Q: The target is a PA2169 family four-helix-bundle protein from Sphingobacterium: MDAVKKTVDLTNQLIGINNDRQTWYTKALNELTGIENLDLKSILEELLEQAKKFANELSPFVVINGQEPATNTTISGRFQFFWSDIRSTLAQLERKQLLVECEQIENTTRDLYKNVLDHAPHLSDKLVTVLQTQVEIHHMSYEKIHALK

The starting design is a 93-residue minibinder: MSEEDYKEMKKKLKIIFKIIKKKAEENPDFKKKYPGLIKFLDDEFLESDDEVYVFYVVLVLKNKIDNIKDFFSDEEVKEMKKNLKEIFEILNN

Structure prediction before any mutation:
């Protein structure tokens, strides 16, 4: 029974961080302006849709164990604090600082996925396959952020 | 993770928090540049018993320290990184 609770808790951590990614990227897309940022906007839209898809793919693994998928976790919304660390000048976000914060959010996401995979030996084969696929897809998107830096 | 390992991890995390919070009190430029990080390190969090939340904070700090290090002395950076390394040794044993 401890293993089932741990599986639900770990899966809800990943749902929660993907919800935080969705909130953060939605705010970034609402505030990002300028034709010089169309390339960045495209990547932020990709990351937003990826975060939605990842959370949706994980929710069944919480529900099948009789729990509710996270909609707000203890970590939900805390990426929003880092929005204040992005300076804006002339009513525009600084692109470099936005990219730094994006990279850090995605690094934290990658590290949480790695921790879940490394420390949850009782995960079902189906869940492990979903997580490994999400990690691979995430890595490809992460490399696009690096290309813009 | 054992209860003893969790308590040890939290102690090391508190050392890192103290160094950063002290810098925010002493250096207005740091406080002005990183108000979001300072809010993230809320003292109420240090009193949390939520293991999941504590681990999340460790991951965030791992990814933030190199960004902020220019505001800190070499000794402060070394101490923060030492405590972070020890936290990850606990996690990886």

Where do they meet?

A: On a mostly helical target surface, where hydrophobic I75, F79, F81, F82 and L112 lie among polar Q13, R78, D85, Q104 and D111. The binder mainly uses its third helix, near F81 and D85, and its fifth, running from Q13 to Q104. All structures and outcomes here are computed predictions, not measurements.

Q: What do the binder substitutions F40I and N67Y do?

A: The variant ranks lower. Originally, F40 in helix 3 rests against target R78, F81 and F82, while N67 in helix 5 hydrogen-bonds to target Q104. No reliable pose emerges to show what replaces those contacts.

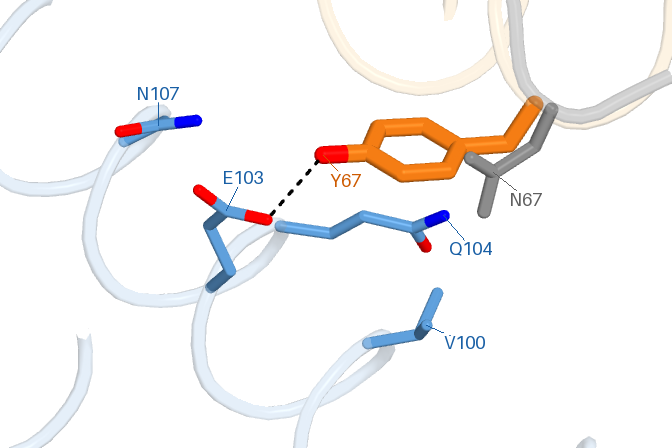
N67Y near target Q104 and N107, with the old side chain gray, the new one orange and target residues blue. Dashes in these pictures mark polar contacts in a single prediction; the text goes by what most predictions agree on, which may be fewer bonds.

Q: What about V52F and L59A in helix 5?

A: This ranks far higher and becomes the working design. V52 touched only target Q13, whereas F52 also reaches L10, L14, I17 and L112. A59 keeps leucine's contacts with target D111 and L112 and adds T108. The ring plausibly fills a hydrophobic hollow, though either substitution could contribute.

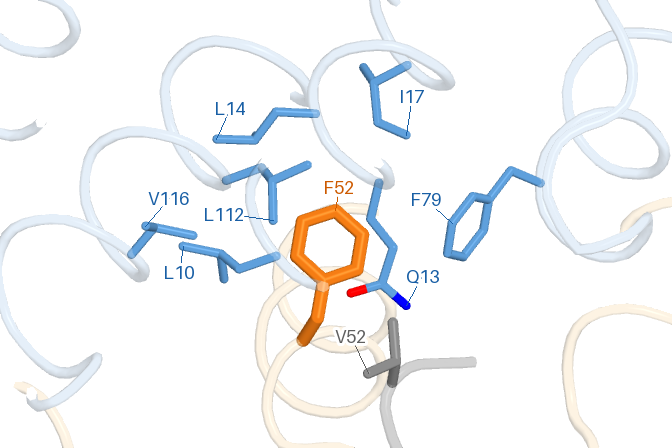
V52F among target L10, Q13, L14, I17 and L112.

Q: And F52R with F55A?

A: It ranks far lower, with no dependable pose. Both rings go, including F55, which lay against target N115, V116 and H119. Lost hydrophobic packing is a likely cause.

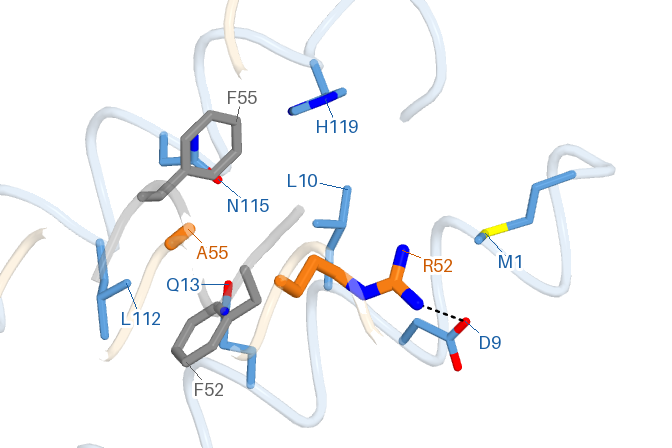
F52R and F55A near target L10, Q13 and N115.

Q: How do F52Q and Y56V fare?

A: Far lower, and the binder shifts. Q52 keeps just a backbone hydrogen bond with target Q13. Y56 spanned target I17, F79, T108 and L112, but the shorter valine reaches only L112.

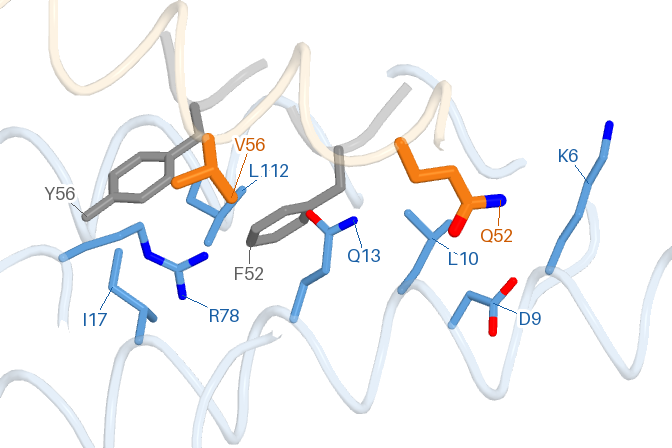
F52Q and Y56V near target Q13, I17 and L112.

Q: Further along that helix, K62E and N63G?

A: The pair ranks lower. K62's salt bridge to target D111 gives way to two neighboring negative charges. Glycine also loses N63's hydrogen bond to D111 and may loosen the helix.

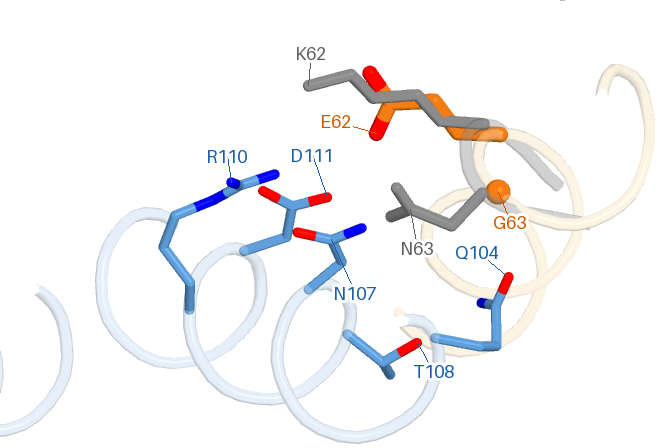
K62E and N63G near target N107, R110 and D111.

Q: What happens with L37I and K39E in helix 3?

A: The ranking is far lower. L37 made a backbone hydrogen bond with target D85, and K39 leaned on target F81. Neither replacement holds a steady contact, and binder G36 loses its bond to D85 too.

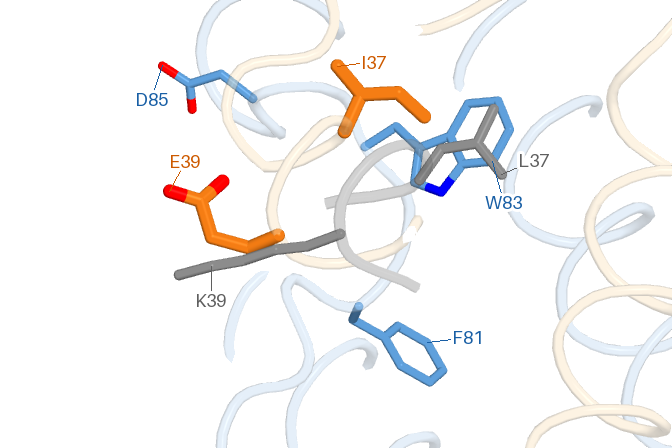
L37I and K39E near target F81 and D85.

Q: Y34F with V60F?

A: That ranks lower. Loop position 34 still touches target D85, and position 60 still meets target F82. Elsewhere, contacts rearrange and binder F52 loses target L14, perhaps because the added bulk at 60 nudges helix 5.

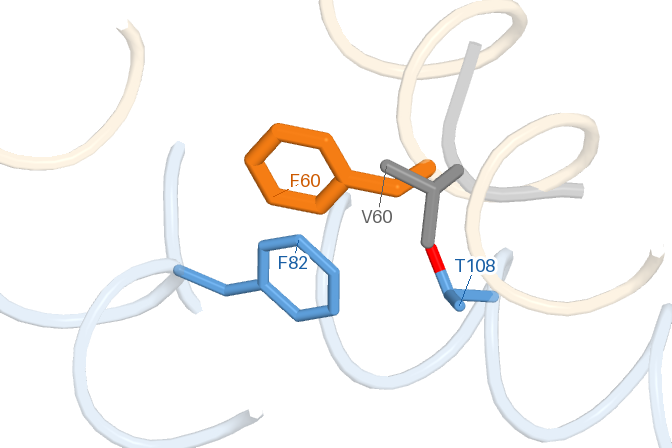
V60F beside target F82 and T108.

Q: How about F52I and N67D?

A: They rank far lower. Isoleucine is hydrophobic but reaches only target L10 and Q13, suggesting that size and shape matter here. D67 also loses asparagine's hydrogen bond to target Q104.

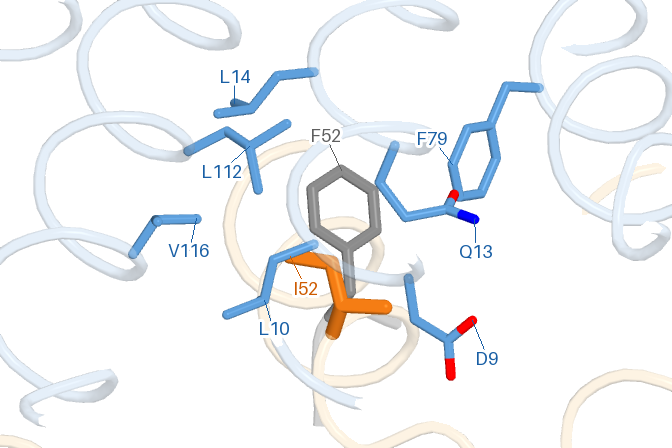
F52I near target L10, Q13 and L14.

Q: And F52R paired with F55V?

A: This variant ranks far lower. R52 contacts target D9, L10 and Q13, abandoning L14, I17 and L112, which probably suit a charged group poorly. V55 retains target N115 but loses V116 and H119.

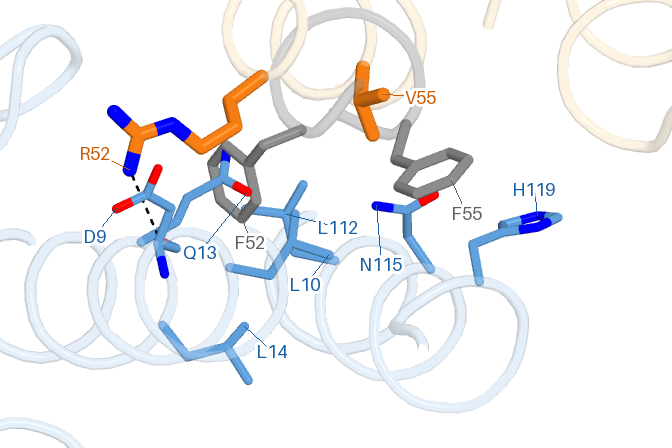
F52R and F55V near target D9, L10 and N115.

Q: What do F52H and A59P give?

A: A far lower ranking, without a trustworthy pose. Histidine is more polar than the ring that lay among the target's leucines, and proline may disrupt helix 5 where alanine met target T108, D111 and L112.

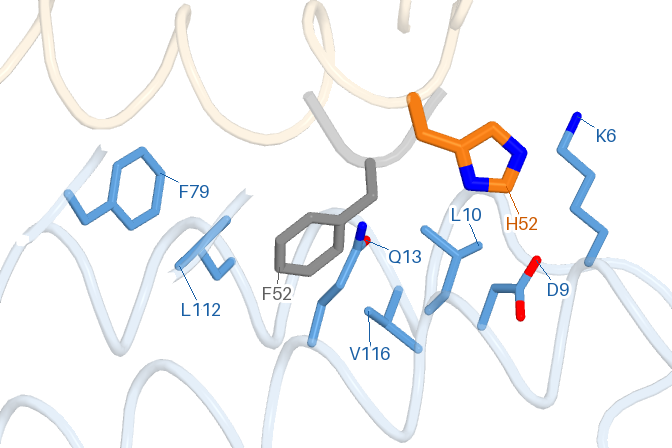
F52H near target L10, Q13 and L112.

Q: K39R together with K62E?

A: It ranks lower. R39 preserves the contact with target F81, while E62 again trades a salt bridge for like charges at target D111. That reversal seems the likelier cause, despite the target's positive R110 nearby.

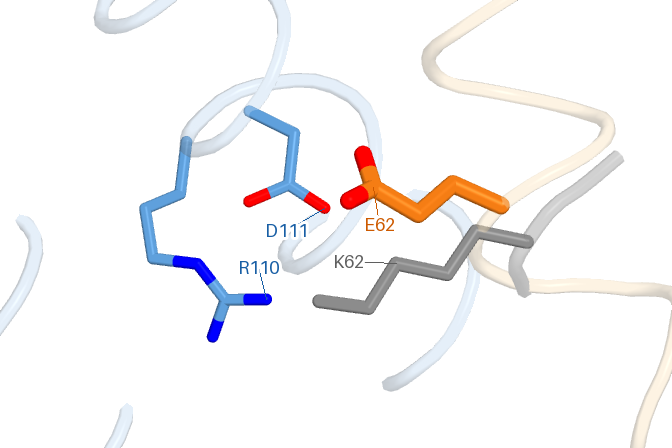
K62E beside target R110 and D111.

Q: What of F55Y and A59Q?

A: Together they rank far lower. Y55 hydrogen-bonds to target N115 and touches L112, but leaves V116 and H119. Q59 keeps only target D111, losing T108 and L112. Added polarity may fit this stretch poorly.

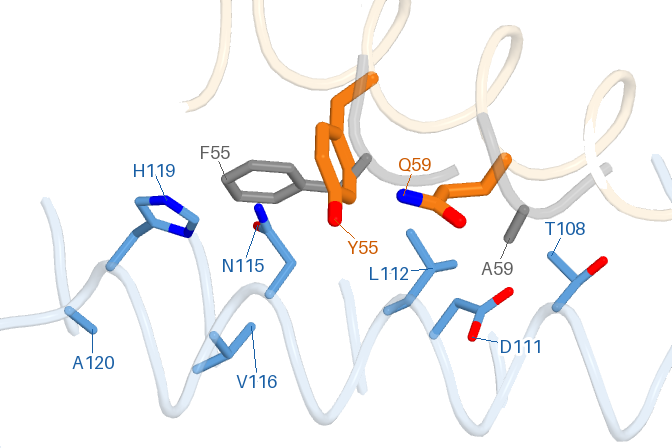
F55Y and A59Q near target D111, L112 and N115.

Q: In helix 3, P35V and L37D?

A: The variant ranks far lower, and its pose moves. V35 finds target F81, but binder positions 34, 36 and 37 all lose target D85. Repulsion between the two aspartates could explain this.

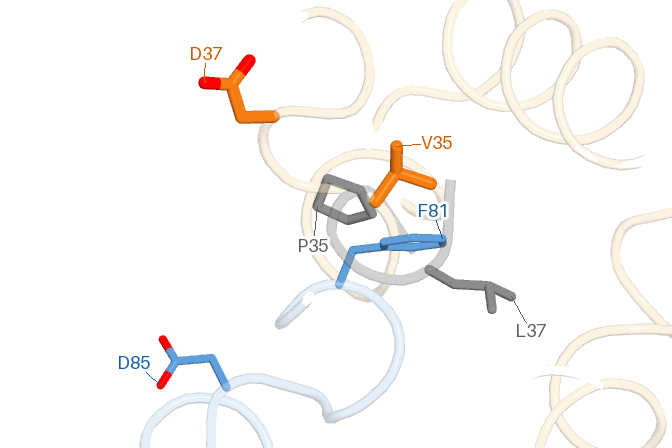
P35V and L37D near target F81 and D85.

Q: How does P35S do with F45Y, in helix 4?

A: It ranks about level, so the working design stays. S35, like proline, only grazes target D85. Y45 keeps target R78, adds a hydrogen bond to it and reaches I75 and F81, but losses elsewhere may offset that.

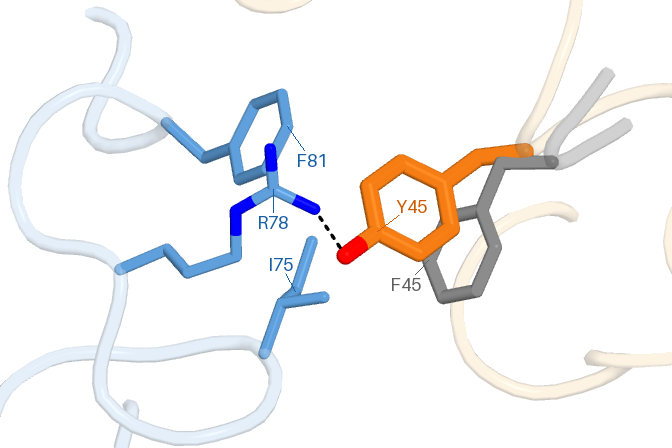
F45Y near target I75, R78 and F81.

Q: And the loop substitutions Y34K and D50N?

A: They rank far higher and join the working design. K34 touches target D85 as tyrosine did, while N50 loses aspartate's hydrogen bond to target Q13. Binder E51 gains a salt bridge with target K6, and helix 3 gains contacts with target F81 and S84. A positive charge near D85 may help, but the substituted residues' own contacts do not explain the gain.

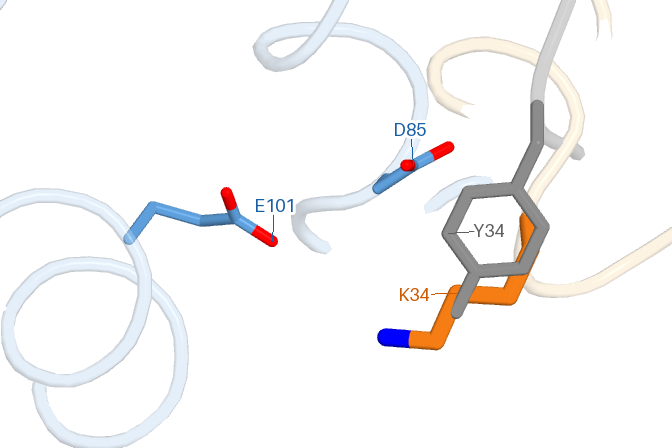
Y34K near target D85 and E101.

Q: What about K34Y with N93S?

A: That ranks lower. Position 34 touches target D85 either way, and terminal position 93 has no stable target contact before or after. This hints that lysine's charge matters, without isolating it.

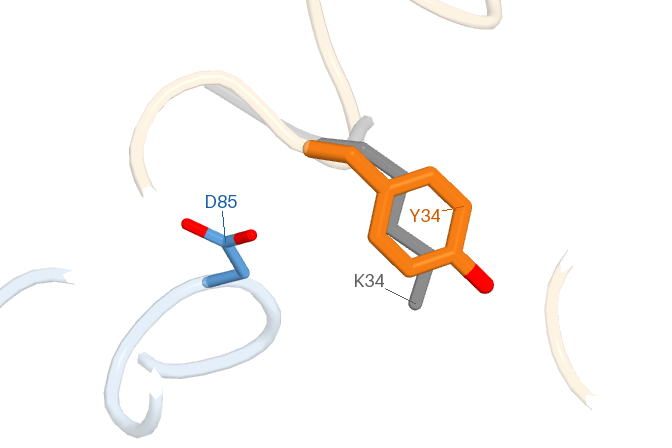
K34Y beside target D85, with the old binder laid onto the new pose.

Q: F40I with Y56L?

A: The result ranks far lower. I40 only brushes target R78 and F79, where the ring covered R78, F81 and F82. L56 keeps target F79 and L112 but loses I17, I75, R78 and T108. Smaller aliphatic groups apparently cannot cover the same surface.

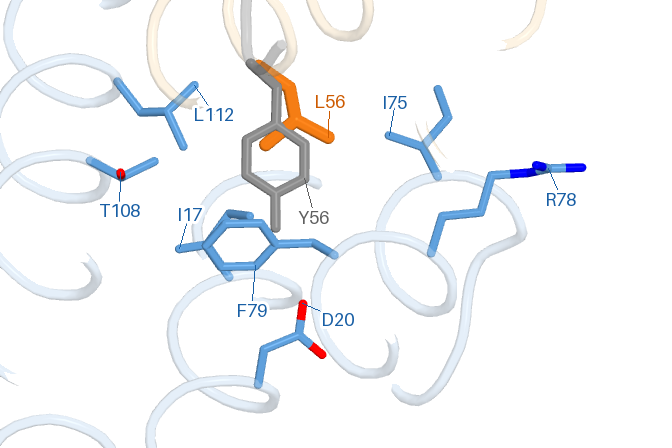
Y56L among target I17, I75, F79 and L112.

Q: Which design is best overall?

A: The one carrying Y34K, D50N, V52F and L59A, which ranks far higher than the start and has a confidently predicted interface: MSEEDYKEMKKKLKIIFKIIKKKAEENPDFKKKKPGLIKFLDDEFLESDNEFYVFYVVAVLKNKIDNIKDFFSDEEVKEMKKNLKEIFEILNN

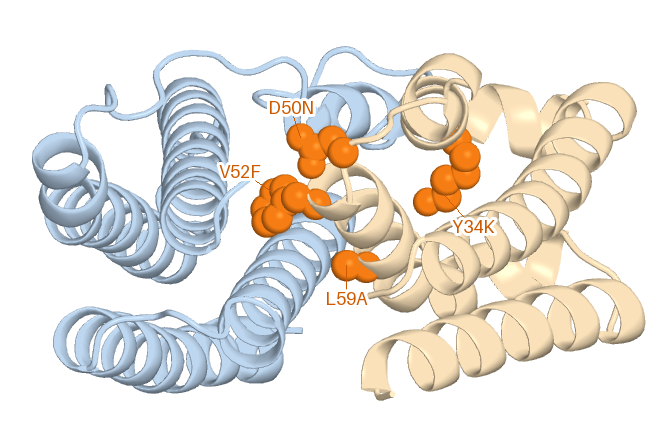
The final complex, with the target pale blue, the binder pale orange and side chains that differ from the start as orange spheres.

Q: What does this target want from a binder?

A: The predictions favor broad aromatic packing: binder F52 against target L10, L14, I17 and L112, binder Y56 across target I75, F79 and T108, binder F55 by target N115, and binder F40 on target R78, F81 and F82. Compact A59 and V60 fit alongside these rings.

Around that core, they favor binder K62 and N63 facing target D111, binder K34 and the backbone of G36 and L37 by target D85, and neutral N50 beside binder E51, which pairs with target K6.

They disfavor shrinking the rings, putting polar side chains at binder position 52, adding bulk at 59 or 60, and placing acids at 37 or 62. Because the substitutions came in pairs, each single-position preference remains an inference.